# Editing a minibinder against a NUDIX domain-containing protein

The target, a NUDIX domain-containing protein from Actinomycetota: MGGRAVAVLGVNAVILGSDGRVLLALRDRPPIWNLPGGSVEPGETPWDAAVREVREEVGLDVAVDRLAGVYDRSPDGDPVLVFACRVFSGEPATSAEAVRVDWFDPSDLPSAINPYQPQRIADAVGAGPAAVLRHQPGPAVRELYPDP

The starting design, a minibinder of 69 residues: MSDDDDDDRDFRDGFIDVVRQFAEHYGLDDDELIRAAERALDGKSPEAALSFLVAALEAFERRFRRRRR

Predicted complex (target, then binder):
Amino acid sequence: MGGRAVAVLGVNAVILGSDGRVLLALRDRPPIWNLPGGSVEPGETPWDAAVREVREEVGLDVAVDRLAGVYDRSPDGDPVLVFACRVFSGEPATSAEAVRVDWFDPSDLPSAINPYQPQRIADAVGAGPAAVLRHQPGPAVRELYPDP
Amino acid sequence: MSDDDDDDRDFRDGFIDVVRQFAEHYGLDDDELIRAAERALDGKSPEAALSFLVAALEAFERRFRRRRR
Repeated sequence: MGGRAVAVLGVNAVILGSDGRVLLALRDRPPIWNLPGGSVEPGETPWDAAVREVREEVGLDVAVDRLAGVYDRSPDGDPVLVFACRVFSGEPATSAEAVRVDWFDPSDLPSAINPYQPQRIADAVGAGPAAVLRHQPGPAVRELYPDP
Repeated sequence: MSDDDDDDRDFRDGFIDVVRQFAEHYGLDDDELIRAAERALDGKSPEAALSFLVAALEAFERRFRRRRR
């Protein structure tokens, strides 16, 4: 039991279709496209969390092919682990957290996308097995997309 | 730049911070893991150190999954 503060770890899933397109989910507020993802919960690995978040948000069962990168948000946020994934089964579906779900060409991403994520997508789509470590500090997405 | 090590120093800080936060999340011995991370960084390129980190995380995942079965 140990008793200690639990640091937050985040995950994103880059789900690659056979045609090389990436699946994104549109949030309602702010209305921005995002990779499926969320926080790692107690009792699961970041790999488990990525698979769980994909199922919860977009209705797919995926396998993780590799850890594509680790993204250090210090001091402004928690680190994010990004996984390249492939679909095992299911069809994309909306959820409470994803009002739309769609496939995008990684070279033609929507302009209303979480601004930290185009680099994460590029890293996951890139050839070779080598993961990256990148520093992505900066304001939370809410601060970058103010309400009208 | 006068020194190629500037990127290595920034890389080191990020590498150690990620290891620390991972250890805190899972309640692991921070001091032991940070020392192991520092040794993994010593004398290695950023690419080699990151490959080591990835392999360690993958090994952790396998051990964690086996314990939960």

The site combines a hydrophobic surface, including target Leu9, Pro46, Trp47, Leu67, Val70 and Leu133, with exposed backbone at Ala7 and Glu44 and the acidic side chains of Asp48 and Asp72. The binder meets it with two helices. Helix 1 runs from target Leu133 past Val70 to Leu9 and Glu44, while helix 3 crosses target Leu67 and Trp47 to reach Asp48.

All structures and binding outcomes described here come from computation, and none has been measured. Each step edits the parent sequence, meaning the best design so far, and is compared with it. Edits always refer to binder residues.

1. What does Phe22Val/Glu24Asp/Tyr26His do to the starting design? It is predicted to weaken binding greatly. In the parent sequence, binder Phe22 rests on target Leu9 and Pro46, binder Tyr26 touches Pro46 and hydrogen-bonds to the target's Glu44 backbone, and binder Glu24 only grazes the site. The variant cannot be placed reliably on the target. Shrinking both aromatic side chains is a plausible cause, though the three edits cannot be judged separately.

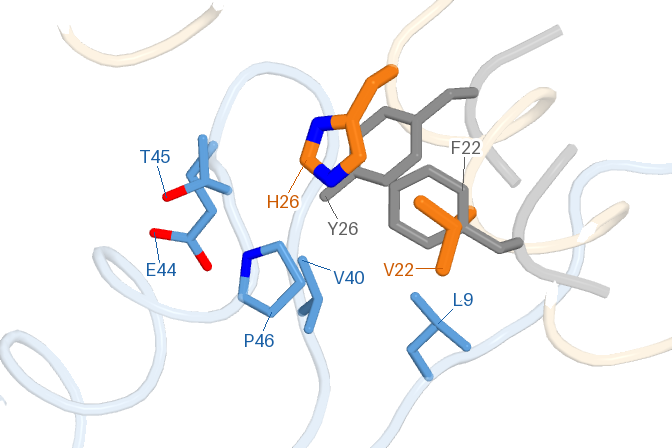
Tyr26His and Phe22Val near target Leu9, Glu44 and Pro46, with old side chains in gray, new ones in orange and target residues in blue. Each close-up shows one of several predicted models, with close polar atoms joined by dashes; the text counts only contacts that most of the models share.

2. How does Asp5Glu fare? Predicted affinity is about the same, and the parent sequence stays. This position near the start of helix 1 makes no lasting contact with the target as either residue, so a longer side chain of the same charge probably has little to alter.

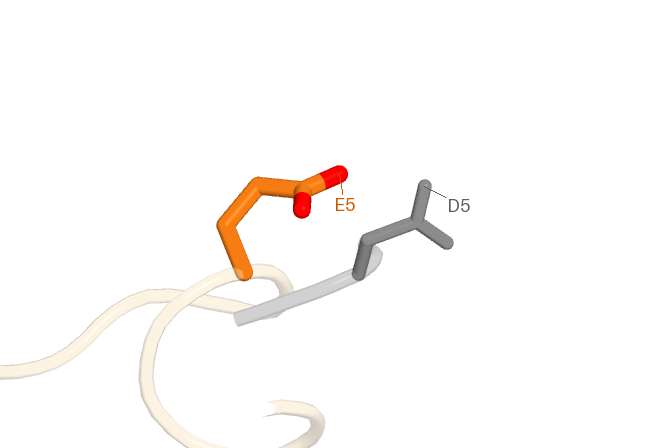
Asp5Glu, with no target residue near enough to be drawn.

3. What follows from Phe22Leu/Glu24Arg/His25Lys? The variant comes out far behind in the prediction. Binder His25 normally lies against target Ala7, Leu9 and Val40 and hydrogen-bonds to the Ala7 backbone, with binder Phe22 also covering Leu9. After the edits, no dependable binding arrangement emerges. A flexible lysine and a smaller leucine may be poor substitutes for these flat rings, but no single edit can be blamed.

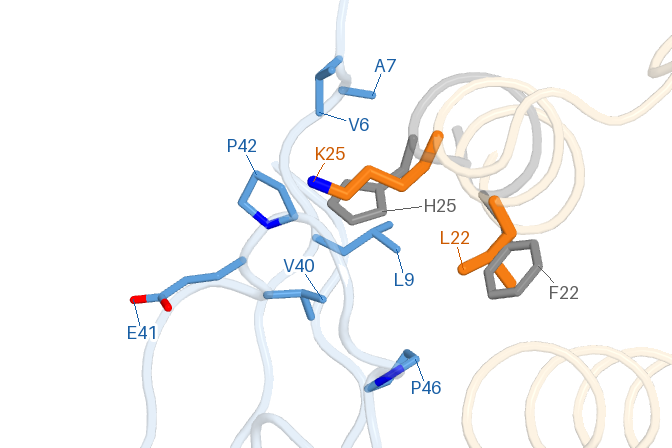
His25Lys and Phe22Leu, overlaid on the earlier design's pose, near target Ala7, Leu9, Val40 and Pro46.

4. What is the effect of Leu57Ile? Predicted affinity is lower, so the edit is dropped. Binder Leu57, in helix 3, sits against target Trp47, whereas the isoleucine variant has an uncertain placement. The two residues are equal in size and both hydrophobic, which points to shape: isoleucine branches closer to the backbone and may fit the ring, or its own helix, less well.

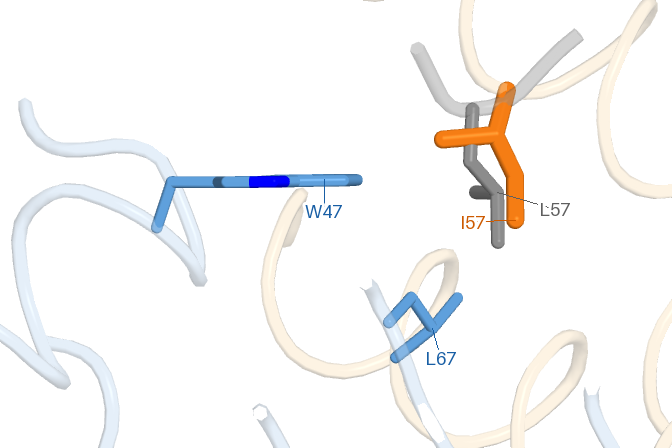
Leu57Ile, overlaid on the earlier design's pose, beside target Trp47 and Leu67.

5. What happens with Glu24Arg alone? It is predicted to strengthen binding and joins the parent sequence. Glutamate brushes target Ala5 and Ala7, and arginine only brushes Ala7, so direct contacts explain little. Nearby, binder Gln21 gains a hydrogen bond to target Asp78, and a positive charge may also suit a site with several acidic residues. The result suggests that the trouble in step 3 lies with the other edits.

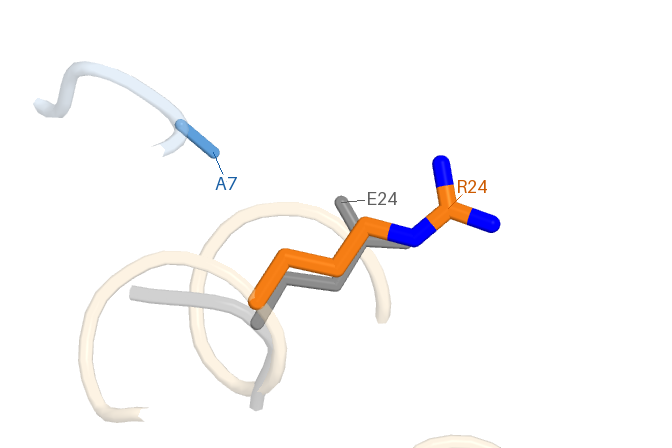
Glu24Arg next to target Ala7.

6. How does Phe64Tyr compare with the parent sequence? The two are about level in the prediction, and the edit is not kept. Either ring at this helix 3 position lies along target Gly43, Glu44 and Thr45. The added hydroxyl finds no new partner, so the shared ring appears to supply the contact.

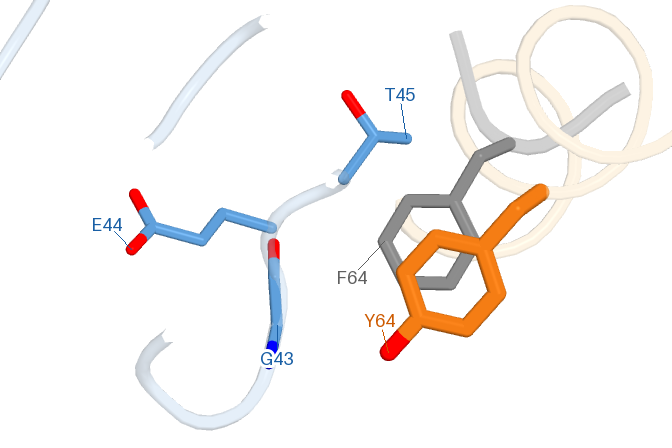
Phe64Tyr alongside target Gly43, Glu44 and Thr45.

7. What comes of Val18Ser? It is predicted to be very damaging. Binder Val18, in the middle of helix 1's contact face, presses on target Val70, and with serine there is no trustworthy model of the complex. A small polar side chain probably leaves this hydrophobic spot poorly covered, and burying a hydroxyl without a partner is costly.

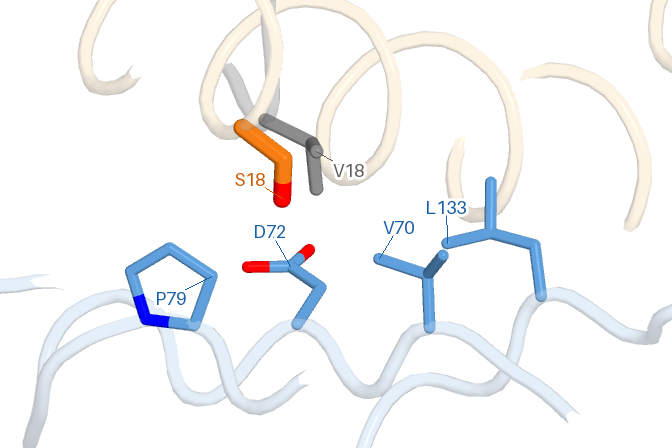
Val18Ser, overlaid on the earlier design's pose, among target Val70, Asp72, Pro79 and Leu133.

8. Where does Gly14Trp/His25Val/Arg68Ser leave the design? It scores far below the parent sequence, and its position on the target is unresolved. Before the edits, binder Gly14 hardly reaches target Asp72 and Leu133, while binder His25 hydrogen-bonds to the target's Ala7 backbone. Binder Arg68 forms a salt bridge with target Asp48 and a hydrogen bond to the Gly43 backbone. Valine's side chain cannot hydrogen-bond and serine has no charge, so either could hurt, as could the bulk of tryptophan.

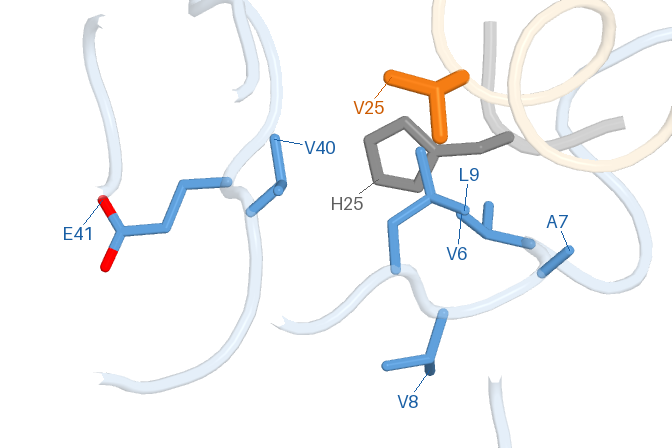
His25Val, overlaid on the earlier design's pose, near target Ala7, Val8, Leu9 and Val40.

9. What does Glu47Val change? Predicted affinity is much lower, and the variant has no convincing bound position. Binder Glu47, in helix 3, makes no consistent contact with the target, so the contacts do not explain this result. One possibility is that valine, a poorer helix former, disturbs the binder's own structure.

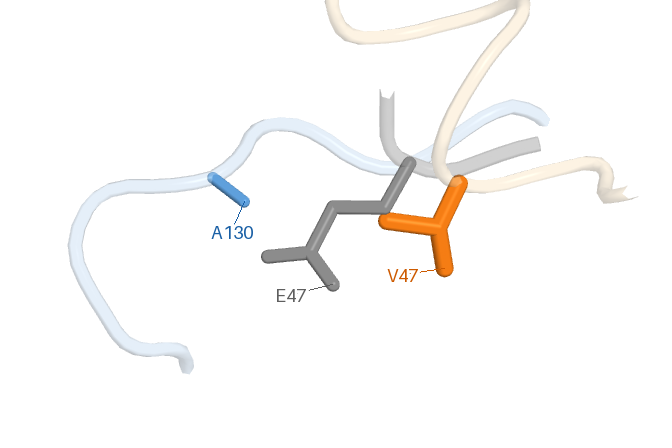
Binder Glu47Val near target Ala130.

10. How does the design respond to Tyr26Ala? It falls far behind in the prediction. Binder Tyr26 hydrogen-bonds to the backbone of target Glu44, and the alanine variant cannot be located on the target with any certainty. Since this edit stands alone, it marks the tyrosine as important, probably because the ring fills space while holding its hydroxyl within reach of the target loop.

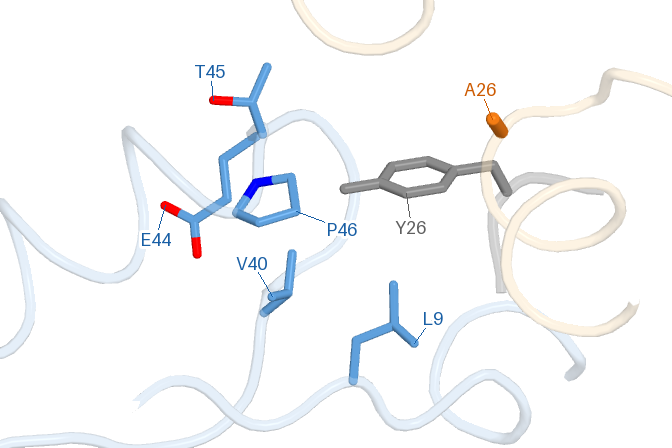
Tyr26Ala with target Leu9, Val40, Glu44 and Pro46.

11. What is the result of His25Met/Leu50Val/Glu58Met? The set is predicted to weaken binding sharply, leaving no reliable pose. In the parent sequence, binder Leu50 touches target Val132 and Leu133, and binder Glu58 leans on target Trp47. Methionine cannot reproduce the hydrogen bond from binder His25 to target Ala7, and valine has less reach than leucine. Every variant so far that replaces His25 does badly, though always in company with other edits.

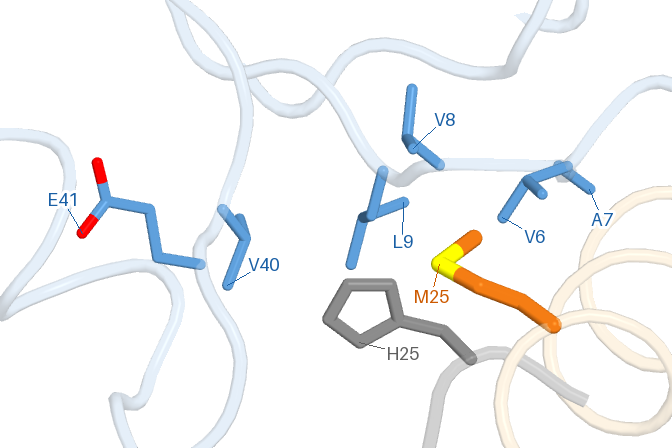
His25Met facing target Ala7, Val8, Leu9 and Val40.

12. How does Phe22Met/Phe52Val/Leu57Ile turn out? It scores far below the parent sequence, with no settled placement. Binder Phe22 and Leu57 normally contact target Leu9 and Trp47, respectively, while binder Phe52 has no regular target partner and may support the fold. Leu57Ile is already unfavorable alone, and the others may add to the cost. All three replacements are hydrophobic, so that property by itself seems insufficient.

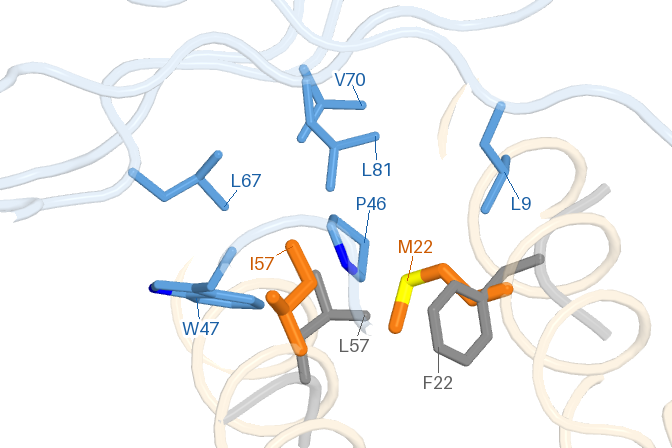
Leu57Ile and Phe22Met, overlaid on the earlier design's pose, near target Leu9, Pro46, Trp47 and Leu67.

13. What does Asp17Arg do? It is predicted to be advantageous and is carried forward with Arg24. Aspartate at this helix 1 position only skims target Ser74, and in the starting design it lies near the like charge of target Asp72. Arginine forms a salt bridge with Asp72 and rests against Ser74. Its opposite charge and longer reach are the likely reasons for the gain.

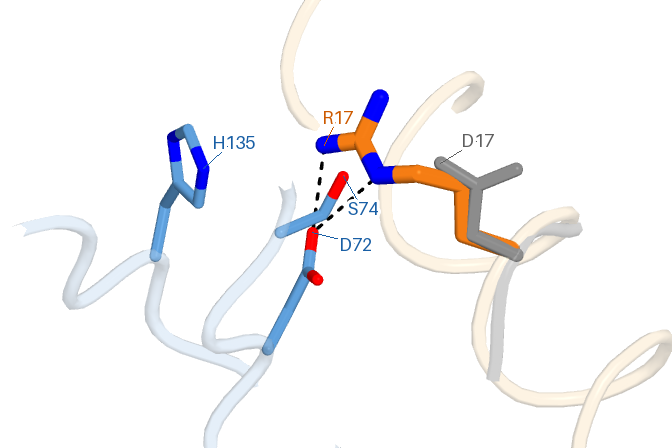
Asp17Arg with target Asp72, Ser74 and His135.

14. What is the effect of Gln21Ala? It is predicted to be tolerated, with no clear change, and the parent sequence stays. Binder Gln21 touches target Ala7, Leu9 and Pro79 and hydrogen-bonds to Asp78 and the Val8 backbone. Alanine retains only the Pro79 contact. The glutamine's bonds may do little more than repay the cost of shedding water and holding a flexible side chain still.

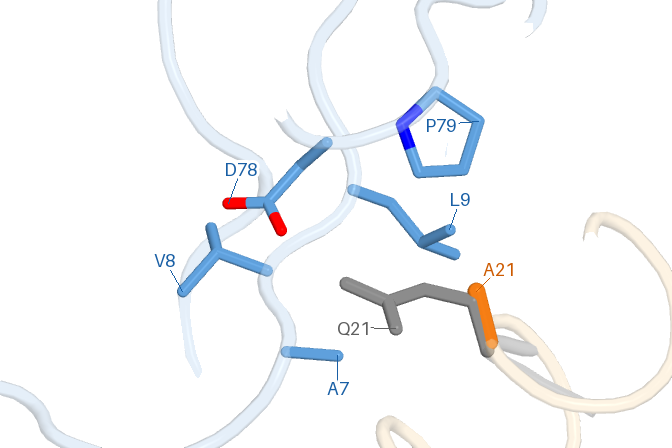
Gln21Ala near target Ala7, Val8, Leu9, Asp78 and Pro79.

15. How does Gly14Trp fare alone? Predicted affinity is much lower, and the edit is not adopted. Where glycine scarcely meets target Asp72 and Leu133, tryptophan lies against Leu133 and His135. Binder Arg17 also trades its packing against target Ser74 for a hydrogen bond to it. These contacts do not account for so large a loss, although fitting in the bulky ring might strain the interface.

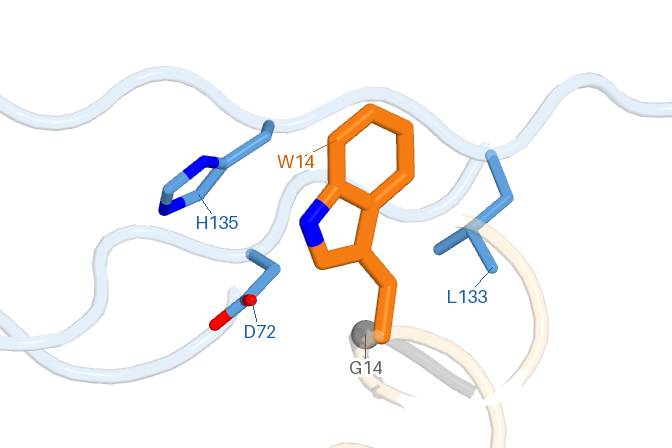
Gly14Trp beside target Asp72, Leu133 and His135.

16. What happens with Gly14Trp/Gln21Ala/Glu61Asp? It comes out ahead in the prediction, and all three edits enter the parent sequence. Unlike glycine, binder Trp14 spans target Leu133, Arg134 and His135 and hydrogen-bonds to His135. Binder Ala21 again keeps only target Pro79. In helix 3, Asp61 retains glutamate's contacts with target Thr45 and Trp47 and adds a hydrogen bond to Thr45, though it sits near the like charge of Asp48. Binder Arg17 and Val18 also gain packing against target Asp72. Given steps 14 and 15, the shorter side chains may let the binder settle so that tryptophan fits. Glu61Asp is never tried alone, so the credit belongs to the combination.

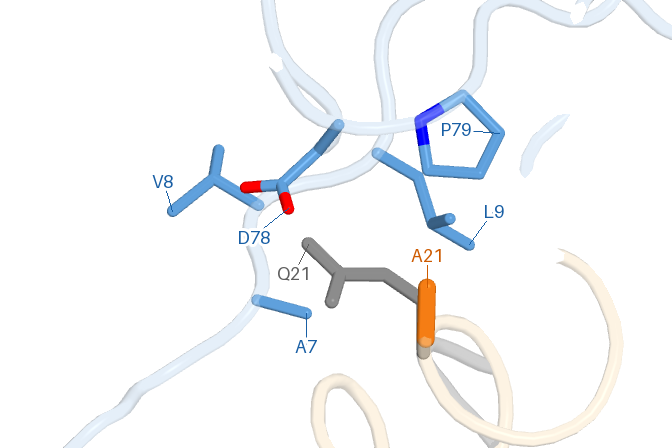
The Gln21Ala edit of this set, with target Ala7, Val8, Leu9, Asp78 and Pro79.

17. What follows from Glu32Asp? Predicted binding is essentially unchanged, so glutamate stays. The position is in helix 2, and neither residue engages the target in a sustained way. Shortening the side chain while keeping its charge presumably leaves the interface undisturbed.

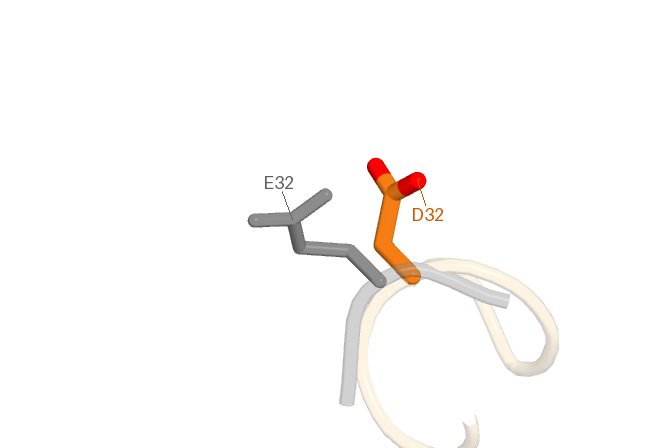
Glu32Asp, with no target residue within drawing range.

18. How does Phe15Gln compare with the parent sequence? It scores far below it. Binder Phe15 covers target Leu133 together with binder Phe11, Trp14 and Leu50, whereas the glutamine variant yields no credible complex. A polar amide is probably a poor replacement for a ring in this hydrophobic cluster.

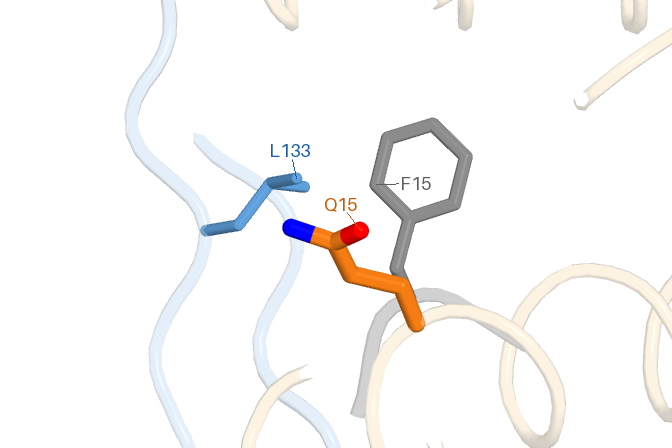
Phe15Gln next to target Leu133.

19. What does Leu57Ile do in the present parent sequence? It is predicted to be severely damaging and is discarded. Binder Leu57 still rests on target Trp47, and the isoleucine variant again lacks a dependable placement. Together with step 4, this suggests that the preference for leucine's shape persists through changes elsewhere in the binder.

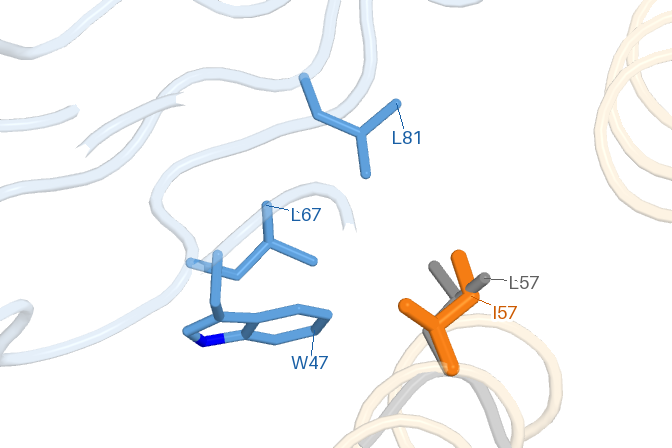
Leu57Ile near target Trp47, Leu67 and Leu81.

The best design overall is the one from step 16: MSDDDDDDRDFRDWFIRVVRAFARHYGLDDDELIRAAERALDGKSPEAALSFLVAALEAFDRRFRRRRR

It carries Gly14Trp/Asp17Arg/Gln21Ala/Glu24Arg/Glu61Asp. Its predicted affinity is far higher than that of the starting design, and its interface is modelled with confidence.

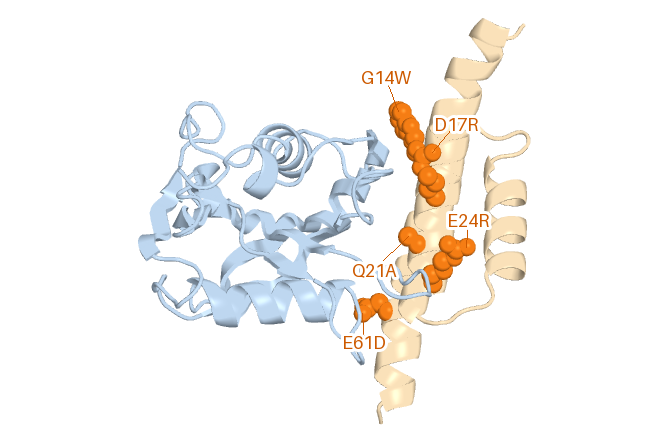
The whole final complex, with the target in pale blue, the binder in pale orange and the side chains that differ from the start as orange spheres.

Against this target, the predictions favor a closely fitted hydrophobic face. That means binder Phe15 on target Leu133, Val18 on target Val70 and Leu57 on target Trp47, along with Tyr26 reaching the target's Glu44 backbone. Single edits support each of these. Binder Phe22 on target Leu9 and His25 at the target's Ala7 to Leu9 backbone also look worth keeping, though the evidence comes only from combined edits. Binder position 64 accepts either phenylalanine or tyrosine.

Around that face, the predictions favor arginine at binder position 17, opposite target Asp72, and at position 24. Binder Arg65 and Arg68 pair with target Asp48, but neither is tested alone. Tryptophan at binder position 14 is favored only together with Ala21 and Asp61. The changes to avoid are polar residues at binder positions 15 and 18, loss of the ring at 26, isoleucine at 57, and valine at 47, even though that last position has no steady contact with the target.